Side-chain replacements in a minibinder against a KTSC domain-containing protein

The target, from a KTSC domain-containing protein of Bacteroidota: MQLYSENAKGGVHLYETGDDYIIVRFHNASYDYKFTYDSAGPVAVEVMKKMAQLRKGLSTYISTQVKEKFASKTPVKGEDKTNFMNIKFE

The starting minibinder, 87 residues long: SLAAVRRFRDQQTRELLRFVKIAVLIMSKEEFLRVIRRAERELFDQVEKHAPPAYREHLKEATREVFAEVLRVVHRDYAAKAAAAGQ

The site was largely helical. It offered nonpolar and aromatic surface at target Y37, P42, V43, A44, M51, L54 and Y61, among charged residues such as D19, D38, E46, K50 and K69. The binder met it with helix 1, helix 2 and the loop between them. All structures and changes in binding described here were computed, and none was confirmed by measurement. Each variant was made from, and compared with, the best design so far, called the working design.

The first variant carried F32V, in helix 2, where the phenylalanine had rested against target V43. Per the model, the replacement probably lowered affinity for the target. The variant could not be placed reliably on the site, so its contacts were unknown. Valine is hydrophobic but much shorter than phenylalanine, and it may have left a gap beside V43.

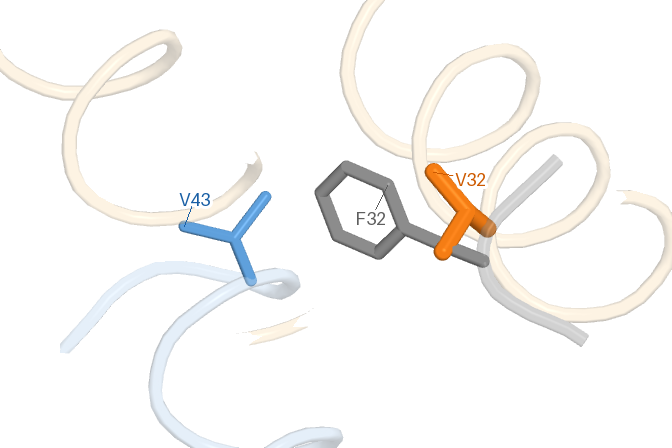
Binder F32V beside target V43, with the old side chain in gray, the new one in orange and the target in blue. Dashes in these pictures mark polar contacts in a single prediction; only those that persist from model to model count as bonds in the text.

R38E reversed a charge in helix 2, where the arginine had formed a salt bridge with target D19 and lain against target Y37. Introduced into the working design, it produced a large loss in predicted binding. No dependable arrangement of the complex emerged. A glutamate facing an aspartate would be expected to turn attraction into repulsion.

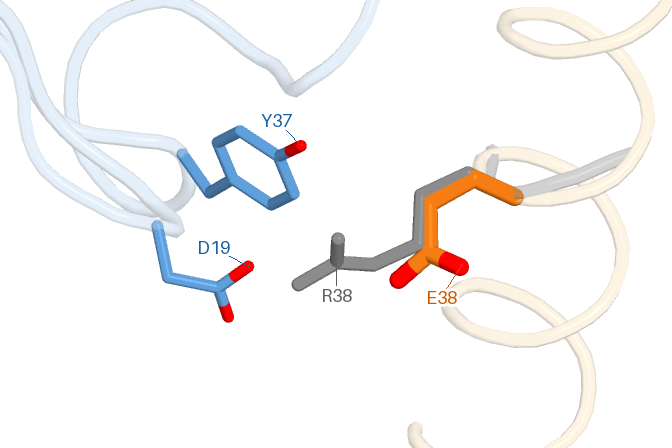
Binder R38E, overlaid on the earlier design's pose, with target D19 and Y37.

M27D altered the loop between the two helices, where methionine had leaned on target K50. The computed outcome for engagement of the target was a large loss, and the binder's position became uncertain. Although aspartate can pair with the charged tip of a lysine, much of a lysine is hydrocarbon, which a flexible, nonpolar methionine probably covered better.

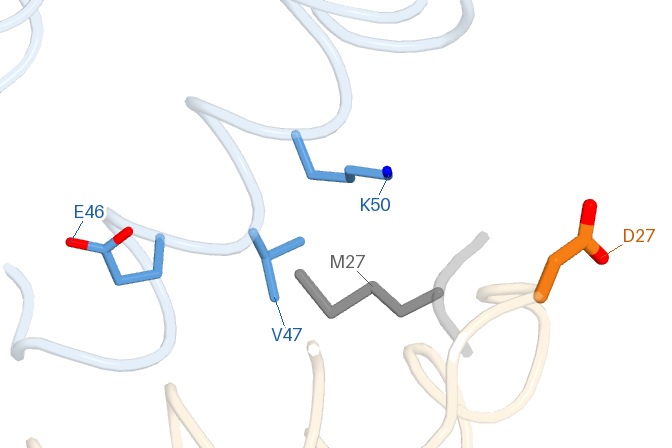
Binder M27D, overlaid on the earlier design's pose, with target E46, V47 and K50.

A39V enlarged a helix 2 alanine that had sat against target P42. For this binder, the replacement was predicted to hinder binding. The model gave no trustworthy view of the new contacts. Where a lone methyl group reaches the target, the backbones usually lie close together, so a branched valine may not have fitted.

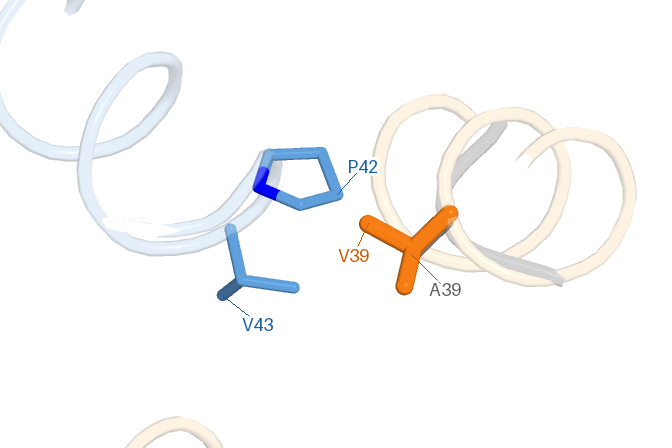
Binder A39V, overlaid on the earlier design's pose, with target P42 and V43.

I22S put a small polar residue into helix 1, where isoleucine had touched target Y61. Once it was introduced, the design became a weaker binder in the model, with no well-defined placement. Serine presumably offered too little nonpolar surface to the tyrosine ring.

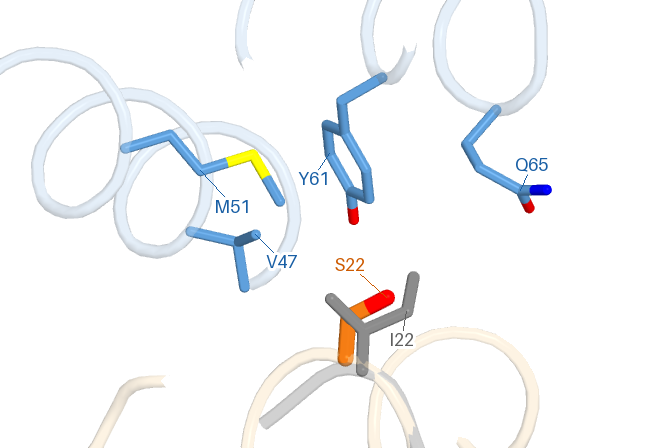
Binder I22S with target V47, M51, Y61 and Q65.

E31A removed the helix 2 carboxylate that had formed a salt bridge with target K50. According to the model, it probably lowered affinity sharply. The complex was too uncertain for its contacts to be read. Losing a polar group beside the lysine was a plausible cause, although alanine removes charge, polarity and length together and could not show which mattered.

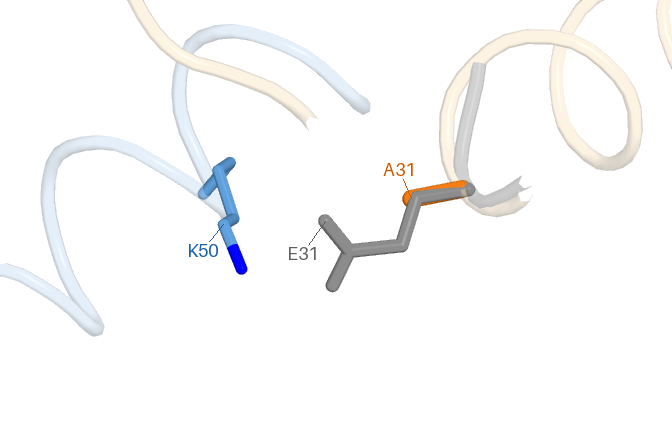
Binder E31A, overlaid on the earlier design's pose, with target K50.

A39M returned to the alanine facing target P42, this time with a long, flexible side chain. In the working design, it produced a steep fall in computed binding, and no convincing bound arrangement was found. Methionine lacks the branch of valine, so the two results together pointed to size as the likely difficulty.

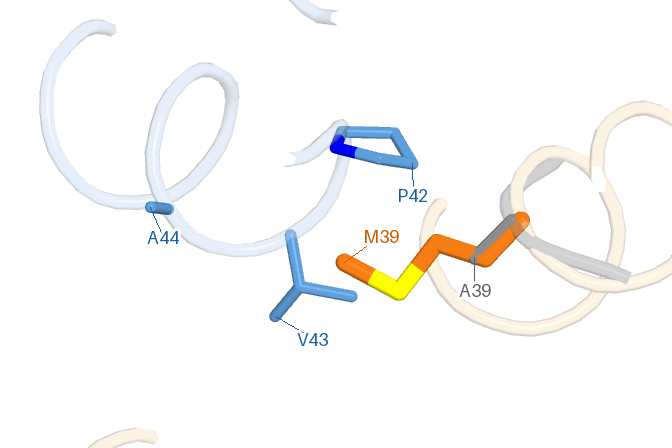
Binder A39M, overlaid on the earlier design's pose, with target P42, V43 and A44.

F19D placed an aspartate in helix 1, where phenylalanine had covered target V43, A44 and Y61. The predicted outcome for engagement of the target was an improvement, and this variant became the working design. Binder D19 still touched V43 and Y61 and added a hydrogen bond to Y61. Elsewhere, binder R38 lost its salt bridge to the target's own D19, while binder E42 left target Y37 and came near the like charge of target D38. A compact hydrogen-bond acceptor apparently suited position 19 well enough to outweigh those costs.

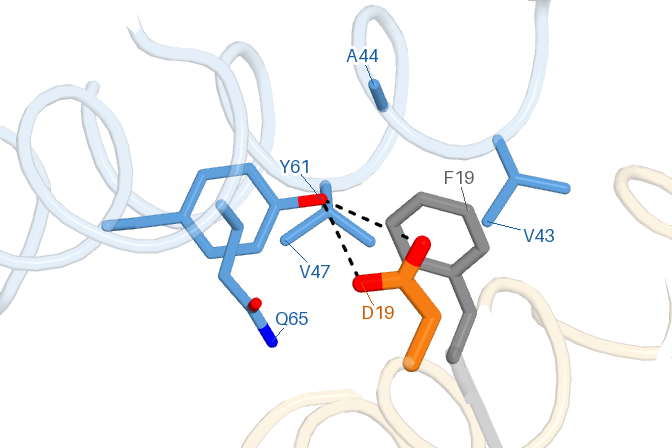
Binder F19D with target V43, A44, V47, Y61 and Q65.

E31N exchanged the glutamate paired with target K50 for a neutral amide. For this binder, the replacement was roughly binding-neutral in the model, and it was not kept. N31 made no lasting target contact, binder V35 gained contact with target P42, and binder M27 lost contact with target V47. The salt bridge thus seemed dispensable here. The contrast with E31A might have reflected the polarity of asparagine or the presence of F19D.

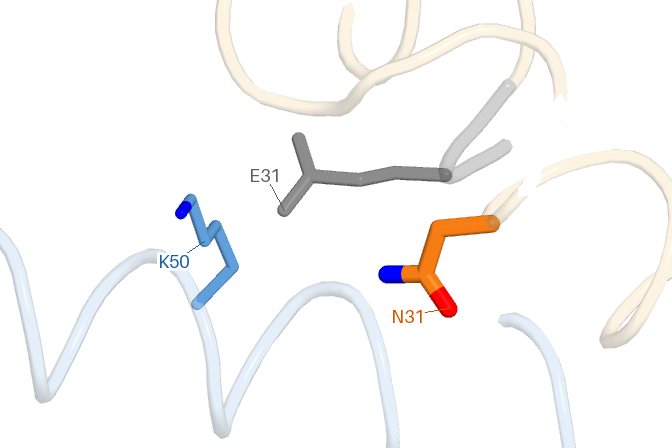
Binder E31N with target K50.

E42F put an aromatic ring into helix 2, where glutamate had touched target P42 and lain near the negative charge of target D38. Once it was introduced, the design became a much tighter binder by prediction, and the replacement was carried forward with F19D. F42 lay against target Y37, D38 and P42, and binder R38 regained its salt bridge with target D19. The ring probably helped both by removing a repulsion and by presenting a broad face to the tyrosine and proline.

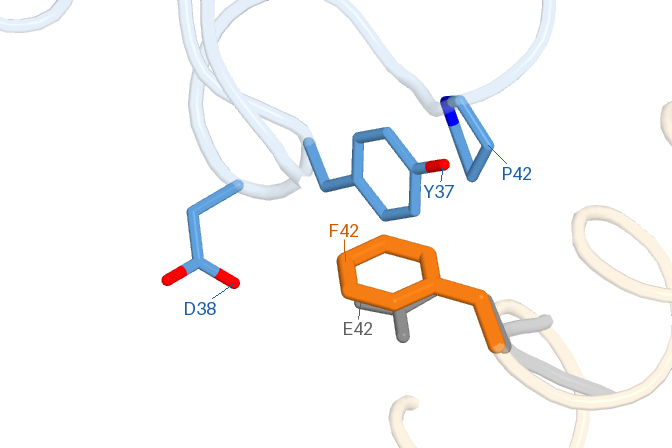
Binder E42F with target Y37, D38 and P42.

I22F enlarged the helix 1 isoleucine that had rested on target Y61. Per the model, it probably left affinity about the same, and isoleucine was retained. F22 reached target M51 and Q65 as well as Y61, but binder R18 lost a hydrogen bond to Q65. The wider packing and the lost bond may have cancelled out.

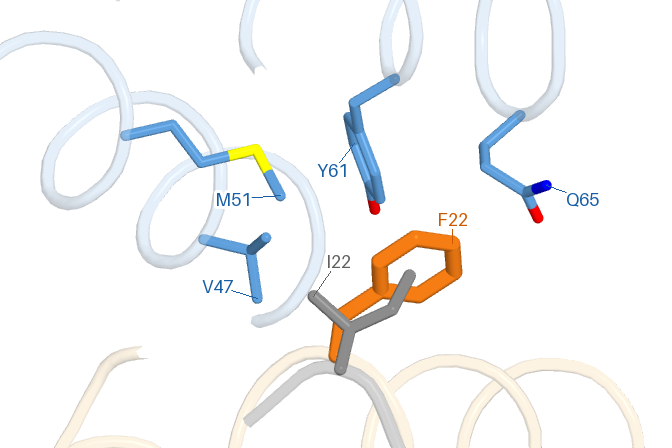
Binder I22F with target V47, M51, Y61 and Q65.

L59Y lay in helix 3, where leucine had made no persistent contact with the target. Introduced into the working design, it produced essentially no net change in predicted binding and was set aside. The tyrosine did not engage the target either, which probably explained the tolerance, although binder M27 lost its contact with target V47.

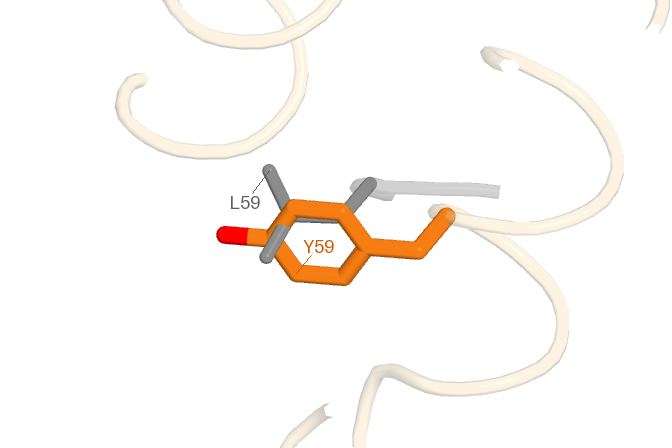
Binder L59Y, with no target residue near enough to be drawn.

E31R put a positive charge in place of the glutamate that had bridged to target K50. The modelled outcome for engagement of the target was a loss. The salt bridge was gone, and R31 only grazed target E46. Since asparagine had given up the same bridge without evident cost, the likelier problem was a long, positive side chain near the lysine.

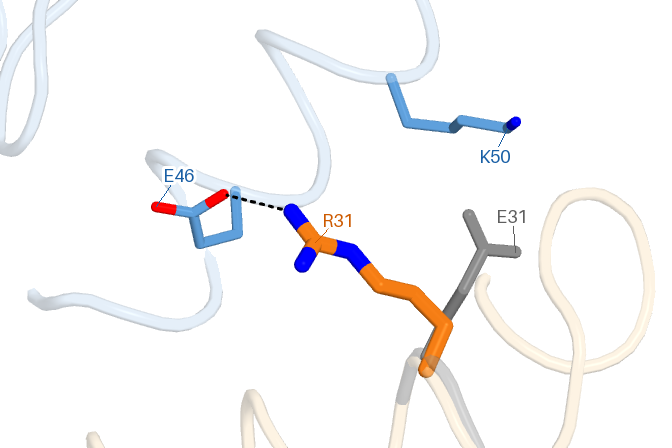
Binder E31R with target E46 and K50.

D19V made binder position 19 nonpolar again, replacing the aspartate that had touched target V43 and Y61 and hydrogen-bonded to the latter. For this binder, the replacement was computed to hinder binding severely. V19 touched only V43. Binder E15 also lost a salt bridge with target K69, and binder F32 parted from V43. These wider changes suggested that the aspartate had helped to seat the binder as a whole.

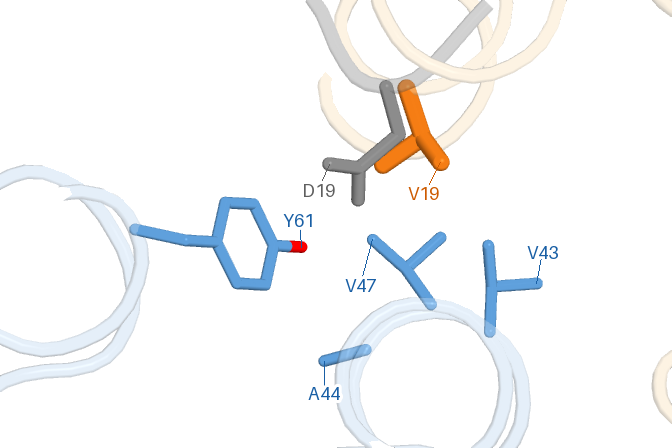
Binder D19V with target V43, A44, V47 and Y61.

A39Y set an aromatic ring where the helix 2 alanine had met target P42. With it in place, the design became a far weaker binder in the model and could not be positioned with confidence. A ring had suited binder position 42, beside the same proline, but position 39 apparently lacked the room, as valine and methionine had also suggested.

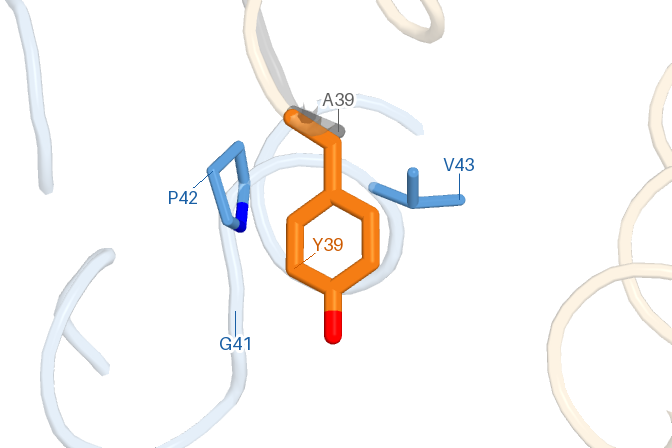
Binder A39Y with target G41, P42 and V43.

I36V trimmed one carbon from a helix 2 isoleucine that had lightly brushed target V43. The model indicated that affinity was probably about unchanged, and the working design stood. V36 had no regular contact with the target, so the original touch had presumably contributed little.

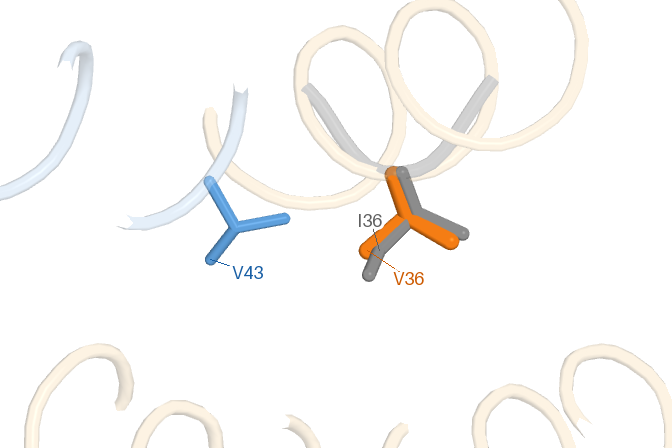
Binder I36V with target V43.

D19R lengthened the binder side chain that had met target V43 and Y61, and reversed its charge. Placed in the working design, it produced a large drop in expected binding. R19 touched target V43 and A44 and still hydrogen-bonded to Y61, but it lay near positively charged target K69, and binder R18 lost its hydrogen bond to target Q65. A bond to Y61 was therefore apparently not enough, and the size or charge of the side chain probably mattered too.

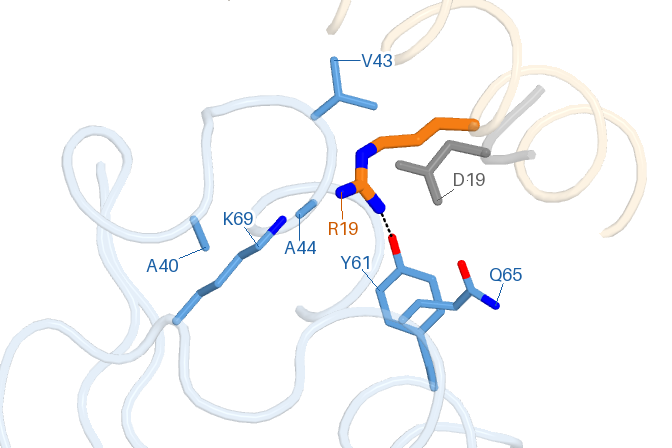
Binder D19R with target A40, V43, A44, Y61, Q65 and K69.

Q46H replaced a helix 2 glutamine that had made glancing contact with target D38. The predicted outcome for engagement was no appreciable change, and glutamine was kept. H46 found no stable partner on the target, consistent with a position at the margin of the interface.

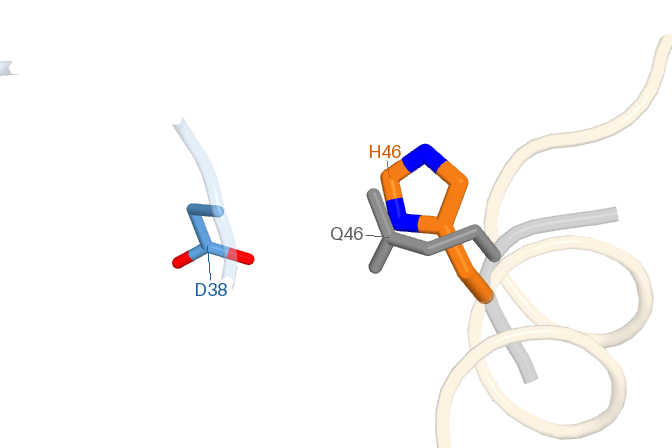
Binder Q46H with target D38.

L16F exchanged a helix 1 leucine, which had lain against target V43, for an aromatic residue. For this binder, the replacement was predicted to hinder binding greatly. F16 still touched V43, so the contacts did not explain the result. The larger, flatter side chain may simply have fitted less well.

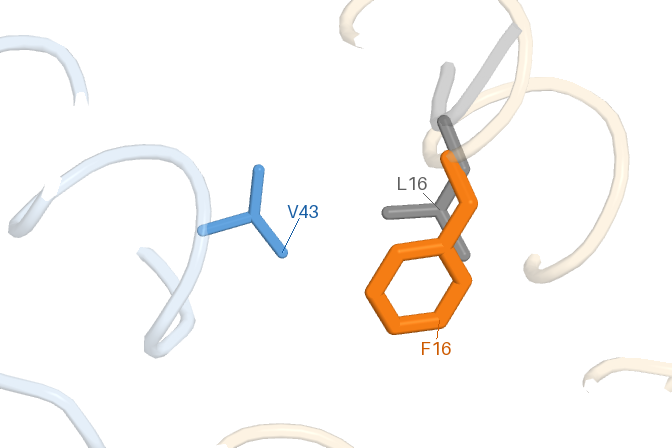
Binder L16F with target V43.

The best design overall was F19D+E42F. It was predicted to bind far better than the starting design, and its interface was modelled with confidence.

Its sequence: SLAAVRRFRDQQTRELLRDVKIAVLIMSKEEFLRVIRRAERFLFDQVEKHAPPAYREHLKEATREVFAEVLRVVHRDYAAKAAAAGQ

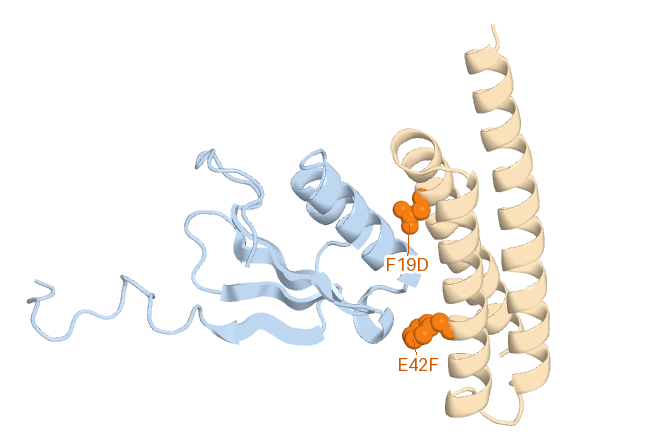
The whole final complex, with the target in pale blue, the binder in pale orange and the side chains that differ from the start as orange spheres.

The predictions favored a binder that laid two helices over target P42, V43 and Y61. On binder helix 1, they favored a short, acidic hydrogen-bond acceptor at position 19, leucine rather than phenylalanine at 16, and a sizeable hydrophobic residue at 22. In the loop, they favored methionine over aspartate at 27. On helix 2, they favored phenylalanine at 32 and 42, arginine at 38 to pair with target D19 and E46, a small alanine at 39, and glutamate or asparagine at 31. Binder E15, R18, I26 and V35 also contacted the target but were not varied, while positions 36, 46 and 59 tolerated the replacements tried. The choices to avoid, by these predictions, were extra bulk at binder position 39, small side chains at 22 or 32, and like charges near target D19, D38, K50 or K69.